The target is a STAS/SEC14 domain-containing protein from Arthrobacter, possibly just one domain of it. The site combines a hydrophobic helical surface, charged side chains and neighbouring loops. The binder is a nanobody, numbered sequentially rather than by an antibody scheme. All structures and outcomes here are computed, and none has been tested experimentally.

Target: MNTSCITTTTERHPDAGETQRLTLREDGILHVWWRPSTVVSVDDARATLDASLLNPGSRRILMRMTAVTFTNAARRAICTEQGITAIALLGEDPVDRVVAAFADNAAHPAQFFTSEDAAVDWLDTFA

Starting nanobody: QVQLQESGGGLVQAGGSLRLSCAASGNIDLTNEYGWYRQAPGKEREFVAAISYDLFTVYADSVKGRFTISRDNAKNTVYLQMNSLKPEDTAVYYCASGYPKYWGQGTQVTVSS

A model of the two together, with the target as the first chain:
């Protein structure tokens, strides 16, 4: 365990009250999951971005954002964070791609995927 | 709560055009994405097109090049311009918000051969 707010456990379906789960993967990718229908706040986005600093030389983030959206402040925080190596946004529905479009203008590499394997492969090109 | 009201449906001959409108009201500050779906009799509801607040768009393959989604953020209204209509486009067309998902009542589009 690296911190009290971050686990290294394998992701599972969260309890009903949990809206965000952060997992540092063995390959160094930070995986964030948000509960479907969540509106990701700037505080939630900040927690994710700050957690990626556990691996400061390779801040690669996998954002599982199926059926979520982001506040404008969360979008700005994600897009303008300095020192991000890459962010993969993972969704399923065509509306998820529309939600993810804010990241097209990020200061760092960011790309949308519908396959977790493709997202991880892409993030590995930055390792 | 977001309320969505579609309009602009009707009967049109194949090859014709229609423009659908979707007026959004209520607590619209909580949703930035809108889309169009359709449901033909005896079929499942299917995705047609979606648009973000920043005007990014996605289309189903079956409508690419024929349909255009657009929005007027000042009027909180989303549009679907449907050109080169085919009988297989006959359906009830629904406007929906992104997430959380809210649905309109639907508007009938009928394309005759």
């Amino acid at each position: 365990m690296n911190t009290s707010c971050i686990t290294t456990t394998t992701e599972r379906h969260p309890d009903a009250g949990e809206t965000q789960r952060l997992t540092l993967r063995e390959d160094g990718i930070l995986h964030v999951w948000w509960r479907p229908s969540t509106v990701v706040s700037v505080d939630d986005a900040r927690a994710t971005l700050d957690a990626s600093l556990l691996n400061p030389g390779s801040r690669r983030i996998l954002m599982r954002m199926t059926a979520v959206t982001f506040t404008n402040a969360a979008r700005r925080a994600i897009c303008t964070e300095q020192g991000i190596t890459a962010i993969a946004l993972l969704g399923e529905d065509p509306v998820d791609r529309v939600v993810a479009a804010f990241a097209d203008n990020a200061a760092h590499p960011a790309q949308f995927f519908t396959s977790e394997d493709a997202a991880v492969d892409w993030l590995d090109t930055f390792a | 709560q977001v309320q969505l009201q579609e309009s602009g449906g009707g009967l049109v001959q194949a090859g014709g055009s229609l423009r659908l409108s979707c007026a959004a009201s209520g607590n619209i500050d909580l949703t930035n994405e809108y889309g169009w779906y359709r449901q033909a009799p005896g079929k499942e509801r299917e995705f047609v097109a979606a648009i973000s607040y920043d005007l990014f768009t996605v289309y189903a393959d079956s409508v690419k090049g024929r349909f255009t989604i657009s929005r007027d953020n000042a009027k909180n209204t989303v549009y679907l311009q449907m050109n080169s209509l085919k009988p297989e486009d006959t359906a009830v067309y629904y406007c929906a918000s992104g997430y959380p998902k809210y649905w309109g009542q639907g508007t009938q589009v009928t394309v005759s051969s």

On the target, the site takes in Val39, the loop from Ala67 to Thr71, and helical residues Asn72, Arg75 and much of Pro94 to Asn105. Initially, the binder's CDR1 meets Thr69 and Arg75, CDR2 covers Val98, and CDR3 reaches Ala67 and Asp96.

## Trial 1: Ser52

With S52E in CDR2, the nanobody is predicted to bind far more weakly. The serine only grazes the target's Val98, and the glutamate variant cannot be placed reliably. A long, charged side chain probably fits poorly against this hydrophobic surface.

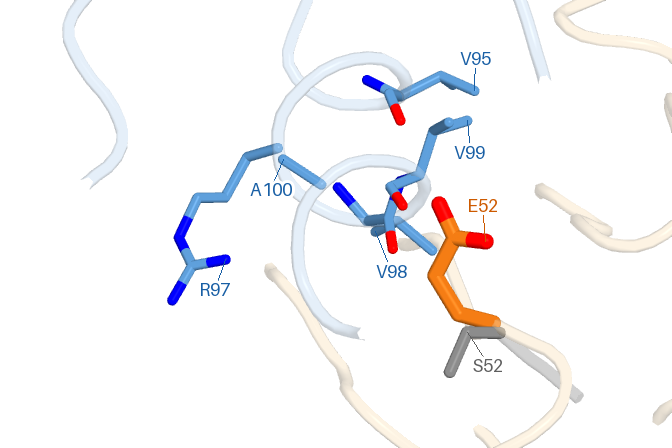
S52E near target Val95, Val98 and Val99, with the old side chain gray, the new one orange and target residues blue. Only one of the repeated predictions is pictured each time, with dashes for its possible hydrogen bonds; the text follows the consensus of the predictions, so the two can differ.

## Trial 2: Asp29, Thr31 and Val58

D29F and T31E in CDR1, plus V58D in CDR2, come out ahead in the prediction and are carried forward. Neither CDR1 position had a lasting contact. Now Phe29 rests against the target's Val39 and Thr69, while Glu31 hydrogen-bonds to the backbone of target Asn72 and, through its own backbone, to Arg75. Asp58 largely gives up the valine's packing against target Val98. The new CDR1 contacts plausibly outweigh that loss, though no single edit can be credited.

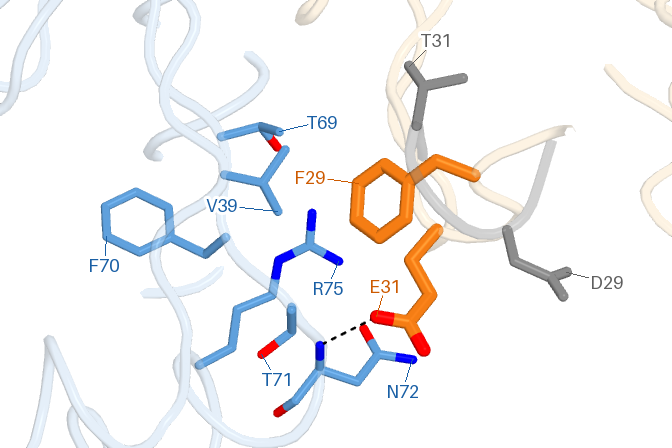
T31E and D29F with target Val39, Thr69, Asn72 and Arg75.

## Trial 3: Glu31 and Tyr53

Combining E31T with Y53G in CDR2 puts the variant far behind in the prediction. No dependable pose emerges. Threonine removes the carboxylate near the target's Asn72 and Arg75, while glycine replaces a ring that skims both and may loosen the loop. Either could be responsible.

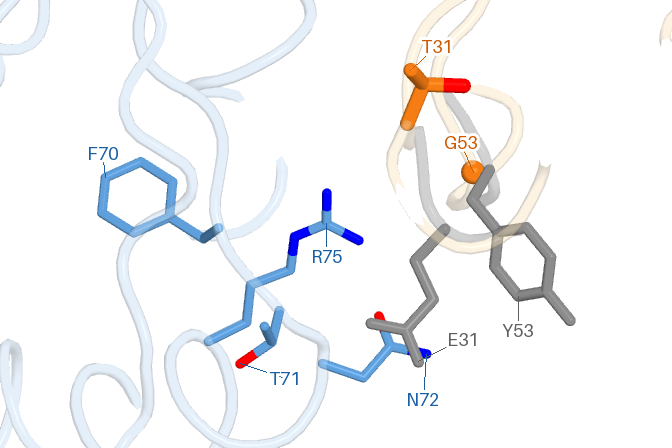
E31T and Y53G beside target Thr71, Asn72 and Arg75.

## Trial 4: Glu33

The CDR1 edit E33P is predicted to bind more tightly and joins the best design so far. Glu33 had a hydrogen bond to the target's Thr69 and a salt bridge with Arg75. Proline gives up both, keeps the contact with target Val99 and adds Val95. Meanwhile, the binder's Glu31 and Asp54 pair with Arg75, and Ser52 settles against target Val98. A compact nonpolar ring seems to suit the valines better, with other acids taking over the arginine.

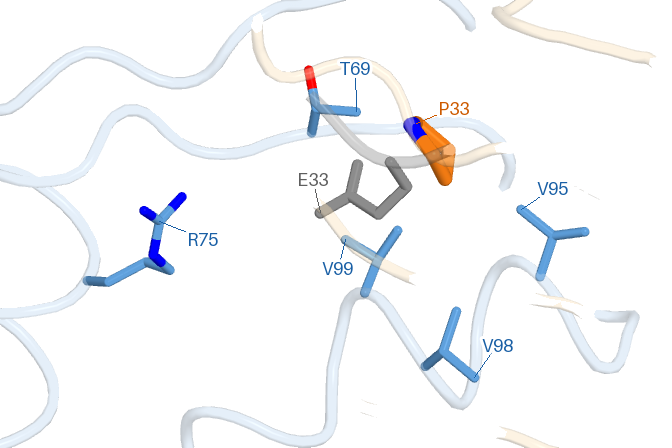
E33P among target Thr69, Arg75, Val95 and Val99.

## Trial 5: Tyr99

Y99H in CDR3 comes out ahead in the prediction, so it is kept. By this stage the tyrosine touches the target's Ser37 and Ala67 and hydrogen-bonds to Asp96. Histidine retains Ala67 and Asp96, nestles against Val68, Val95 and Val99, and adds hydrogen bonds to Thr69 and the Val68 backbone. Its smaller ring, with nitrogens that can donate or accept, likely fits this partly polar niche better, even though the binder's Lys101 loses a salt bridge with target Asp93.

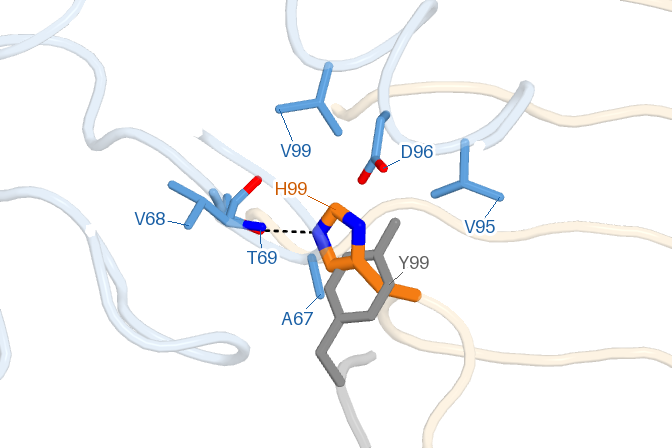
Y99H with target Ala67, Val68, Thr69, Val95, Asp96 and Val99.

## Trial 6: Asn32, Asp54 and Lys101

Together, N32L in CDR1, D54P in CDR2 and K101Q in CDR3 are predicted to bind much more weakly. Position 32 still just brushes the target's Thr69, and Gln101 gains a hydrogen bond to target Ser37. However, both Asp54 and the binder's Glu31 lose their salt bridges with target Arg75. That looks the likeliest cause, but these edits are not separated here.

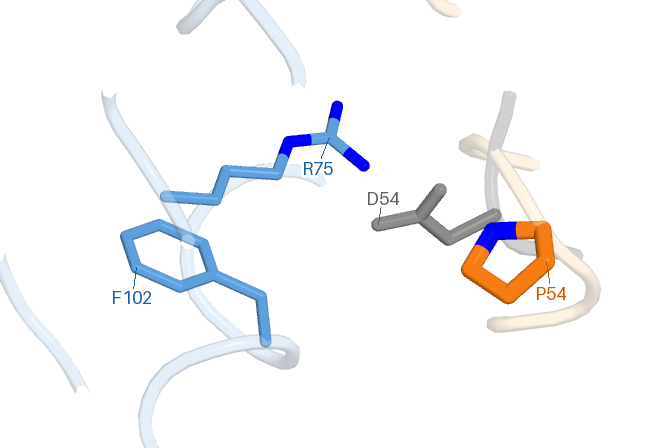
D54P near target Arg75 and Phe102.

## Trial 7: Asp54

On its own, D54P falls far behind in the prediction. The aspartate's salt bridge with the target's Arg75 disappears, proline makes no lasting contact, and the binder's Glu31 again loses its pairing with the arginine. This edit is enough for a large loss, probably because proline removes the charge and also constrains the CDR2 backbone.

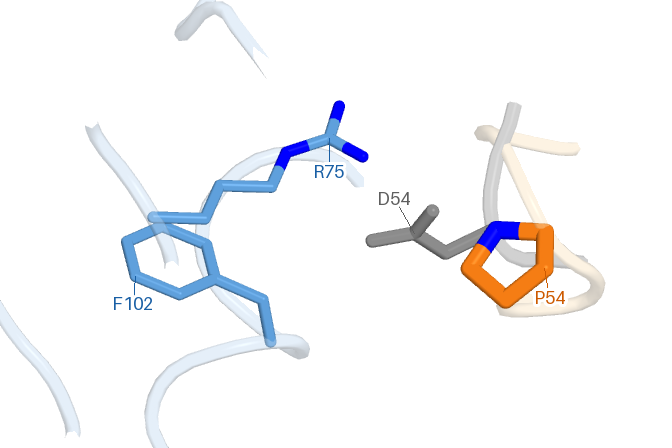
D54P with target Arg75 and Phe102.

## Trial 8: Asn32, Asp54 and Leu55

For N32L, D54P and the neighbouring L55G, predicted binding is far weaker. Pro54 leans on the target's Arg75 but cannot form a salt bridge, and neither Leu32 nor Gly55 holds a contact. The binder's Phe29 and His99 also lose interactions with target Thr69, so the damage appears to extend beyond CDR2.

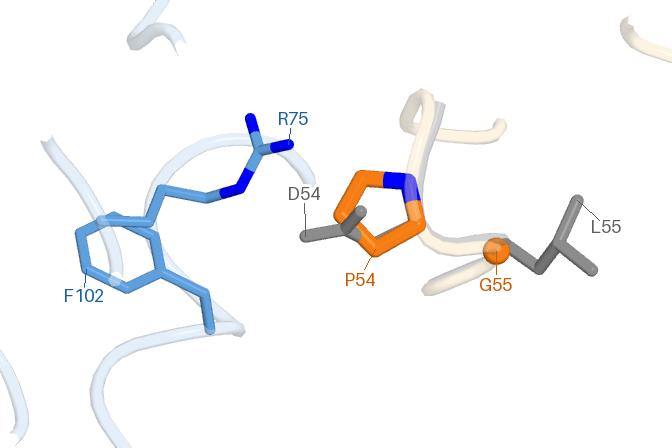
D54P and L55G beside target Arg75 and Phe102.

## Trial 9: Leu30 and Asp54

Pairing L30P in CDR1 with D54P leaves the design well behind in the prediction, by a large margin. Position 30 stays off the target before and after. The nanobody shifts, and the salt bridges from positions 31 and 54 to target Arg75 vanish, much as with D54P alone.

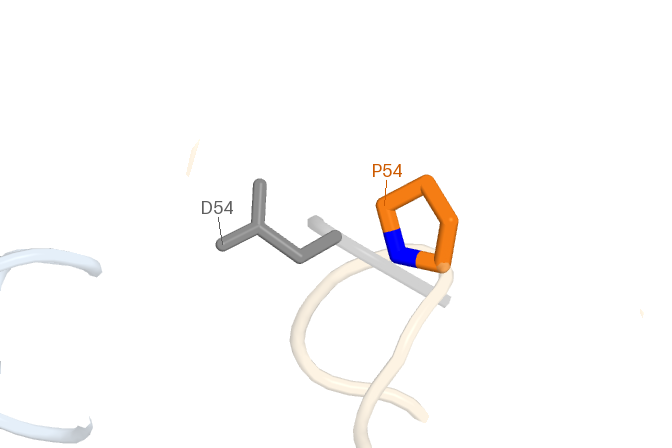
D54P, with no target residue close enough to be drawn.

## Trial 10: Asn32

N32L alone comes out about level in the prediction and is not adopted. Asparagine and leucine both make only glancing contact with the target's Thr69, so the extra hydrophobic surface presumably has little to bury against. The binder's Phe29 loses its own Thr69 contact without evident cost.

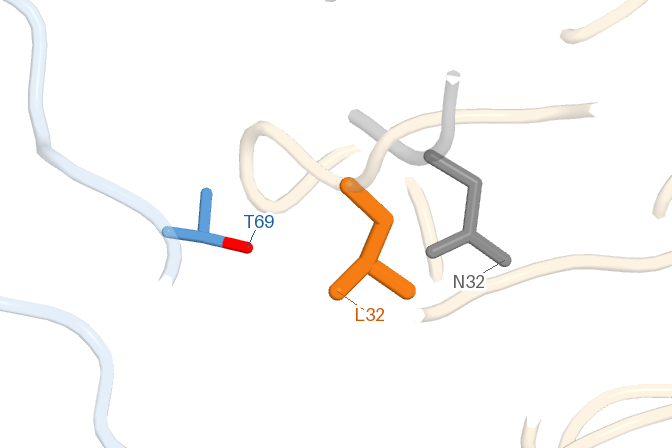
N32L next to target Thr69.

## Trial 11: Asp54 and Leu55

The variant with D54P and L55G is predicted to bind more weakly. Simple packing replaces the salt bridge with the target's Arg75, and position 55 remains out of contact. The loss is smaller than with D54P alone, perhaps because glycine helps the loop accommodate proline. Any such relief is fragile, since the same pair fares much worse alongside N32L.

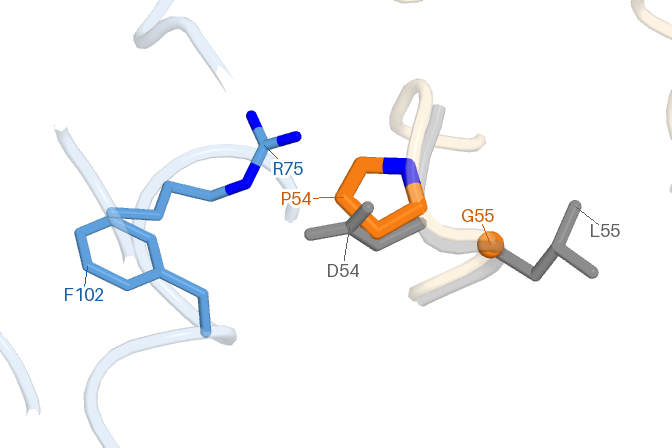
D54P and L55G near target Arg75 and Phe102.

## Trial 12: Ile51 and Tyr53

Two CDR2 edits, I51L and Y53D, come out behind in the prediction. Leu51 loses a faint contact with the target's Val98, and Asp53 trades the tyrosine's light touch on Arg75 for a hydrogen bond to Asn72. The pose moves, parting the binder's Glu31 from its salt bridge, Pro33 from target Val95, and Phe47 from target Pro94. New contacts elsewhere apparently do not compensate.

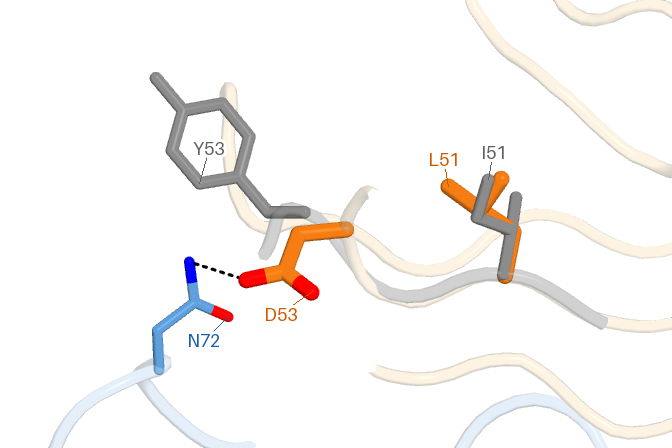
Y53D and I51L with target Asn72.

## Trial 13: Glu31

E31Y is predicted to bind far more weakly. The glutamate lies against the target's Thr71, hydrogen-bonds to the Asn72 backbone and pairs with Arg75, whereas tyrosine merely grazes Thr69. The nanobody shifts, and its His99 loses hold of target Val68. This suggests that the acid helps position the whole interface in a way a bulky, neutral ring cannot.

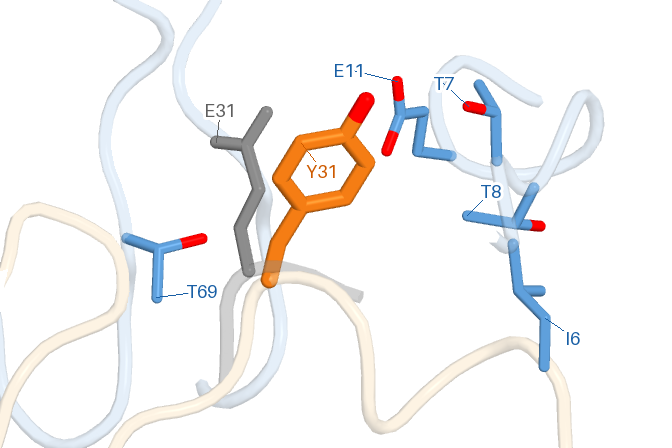
E31Y with target Ile6, Thr7, Thr8, Glu11 and Thr69.

## Trial 14: Leu30 and Lys101

With L30P and K101Q together, the design comes out ahead in the prediction, and both are carried forward. Neither position holds a contact with the target before or after, so contacts do not explain the gain. Proline might stiffen CDR1, or removing a positive charge might help. Both edits appeared earlier in losing variants, but always with D54P.

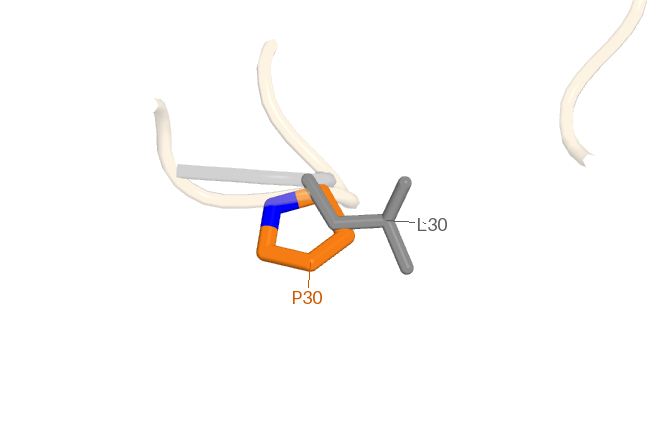
L30P, with no target residue near enough to be drawn.

## Trial 15: Tyr53

Y53R drops far behind in the prediction. Tyrosine only skims the target's Arg75, and the new arginine finds no stable partner. The binder's Glu31 loses its hydrogen bond to target Asn72, and Asp58 leaves target Pro94. Repulsion from Arg75 may contribute, but variants with glycine or aspartate here also lose, albeit with other edits, so the ring may support the surrounding loops.

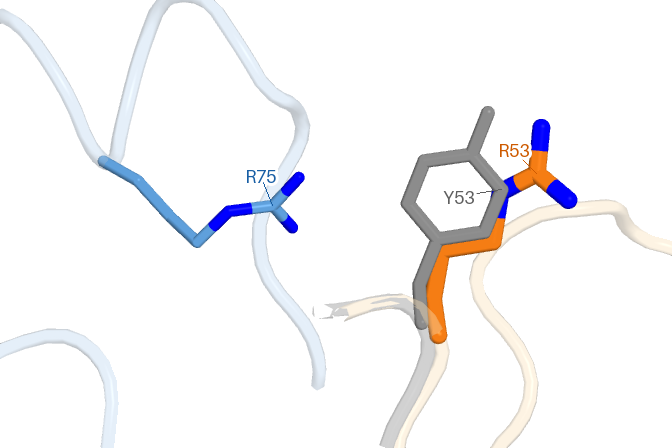
Y53R beside target Arg75.

## Trial 16: Gly98

Introducing G98P in CDR3 gives weaker predicted binding. Glycine's slight contact with the target's Val95 goes, as does the contact between binder Asp58 and target Pro94, although CDR1 gains some packing. Proline may restrict the backbone just before His99, but the contacts give no clear explanation.

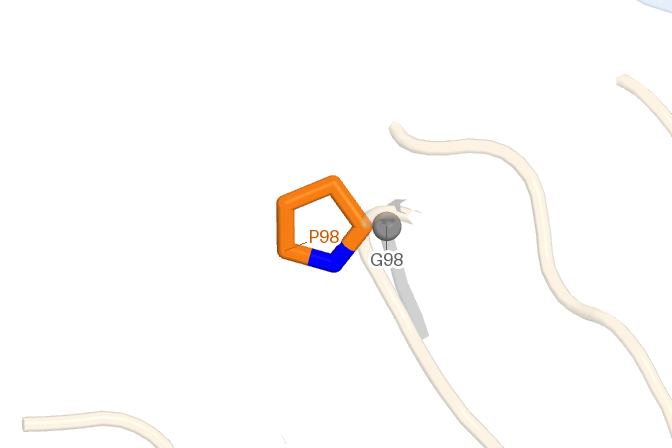
G98P, with no target residue within drawing range.

## What this target wants

The best design overall comes from trial 14 and carries D29F, L30P, T31E, E33P, V58D, Y99H and K101Q. It is predicted to bind far more tightly than the start, with a confidently modelled interface.

Final nanobody: QVQLQESGGGLVQAGGSLRLSCAASGNIFPENPYGWYRQAPGKEREFVAAISYDLFTDYADSVKGRFTISRDNAKNTVYLQMNSLKPEDTAVYYCASGHPQYWGQGTQVTVSS

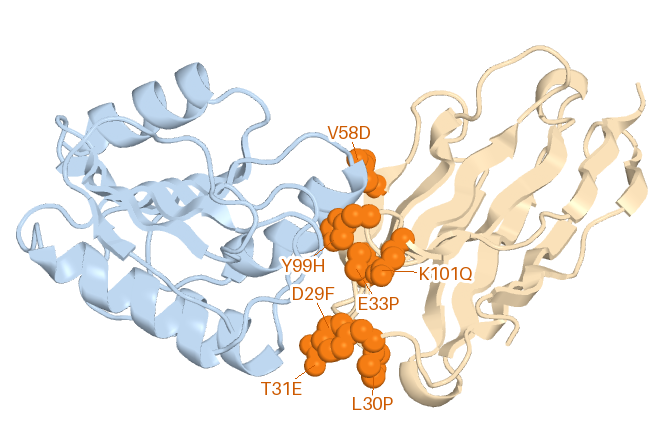
The final complex, with the target pale blue, the binder pale orange and the changed side chains as orange spheres.

The predictions favor acids at binder positions 31 and 54, both paired with the target's Arg75. Against the target's valines, they favor compact side chains: Pro33 at Val95 and Val99, with Ala50 and Ser52 at Val98. The binder's His99 suits the niche between the target's loop and helix, combining packing with hydrogen bonds to Val68, Thr69 and Asp96.

Around that core, the binder's Phe29 covers target Val39 and Thr69, framework Phe47 meets Pro94, Phe56 covers Ala101 and Phe102, and Asp58 pairs with Arg97. These contacts are not tested individually.

On the binder, the predictions argue against glutamate at 52, tyrosine at 31, arginine at 53, and proline at 54 or 98. They favor keeping Tyr53 despite its slight contact, and above all preserving the acids around the target's Arg75.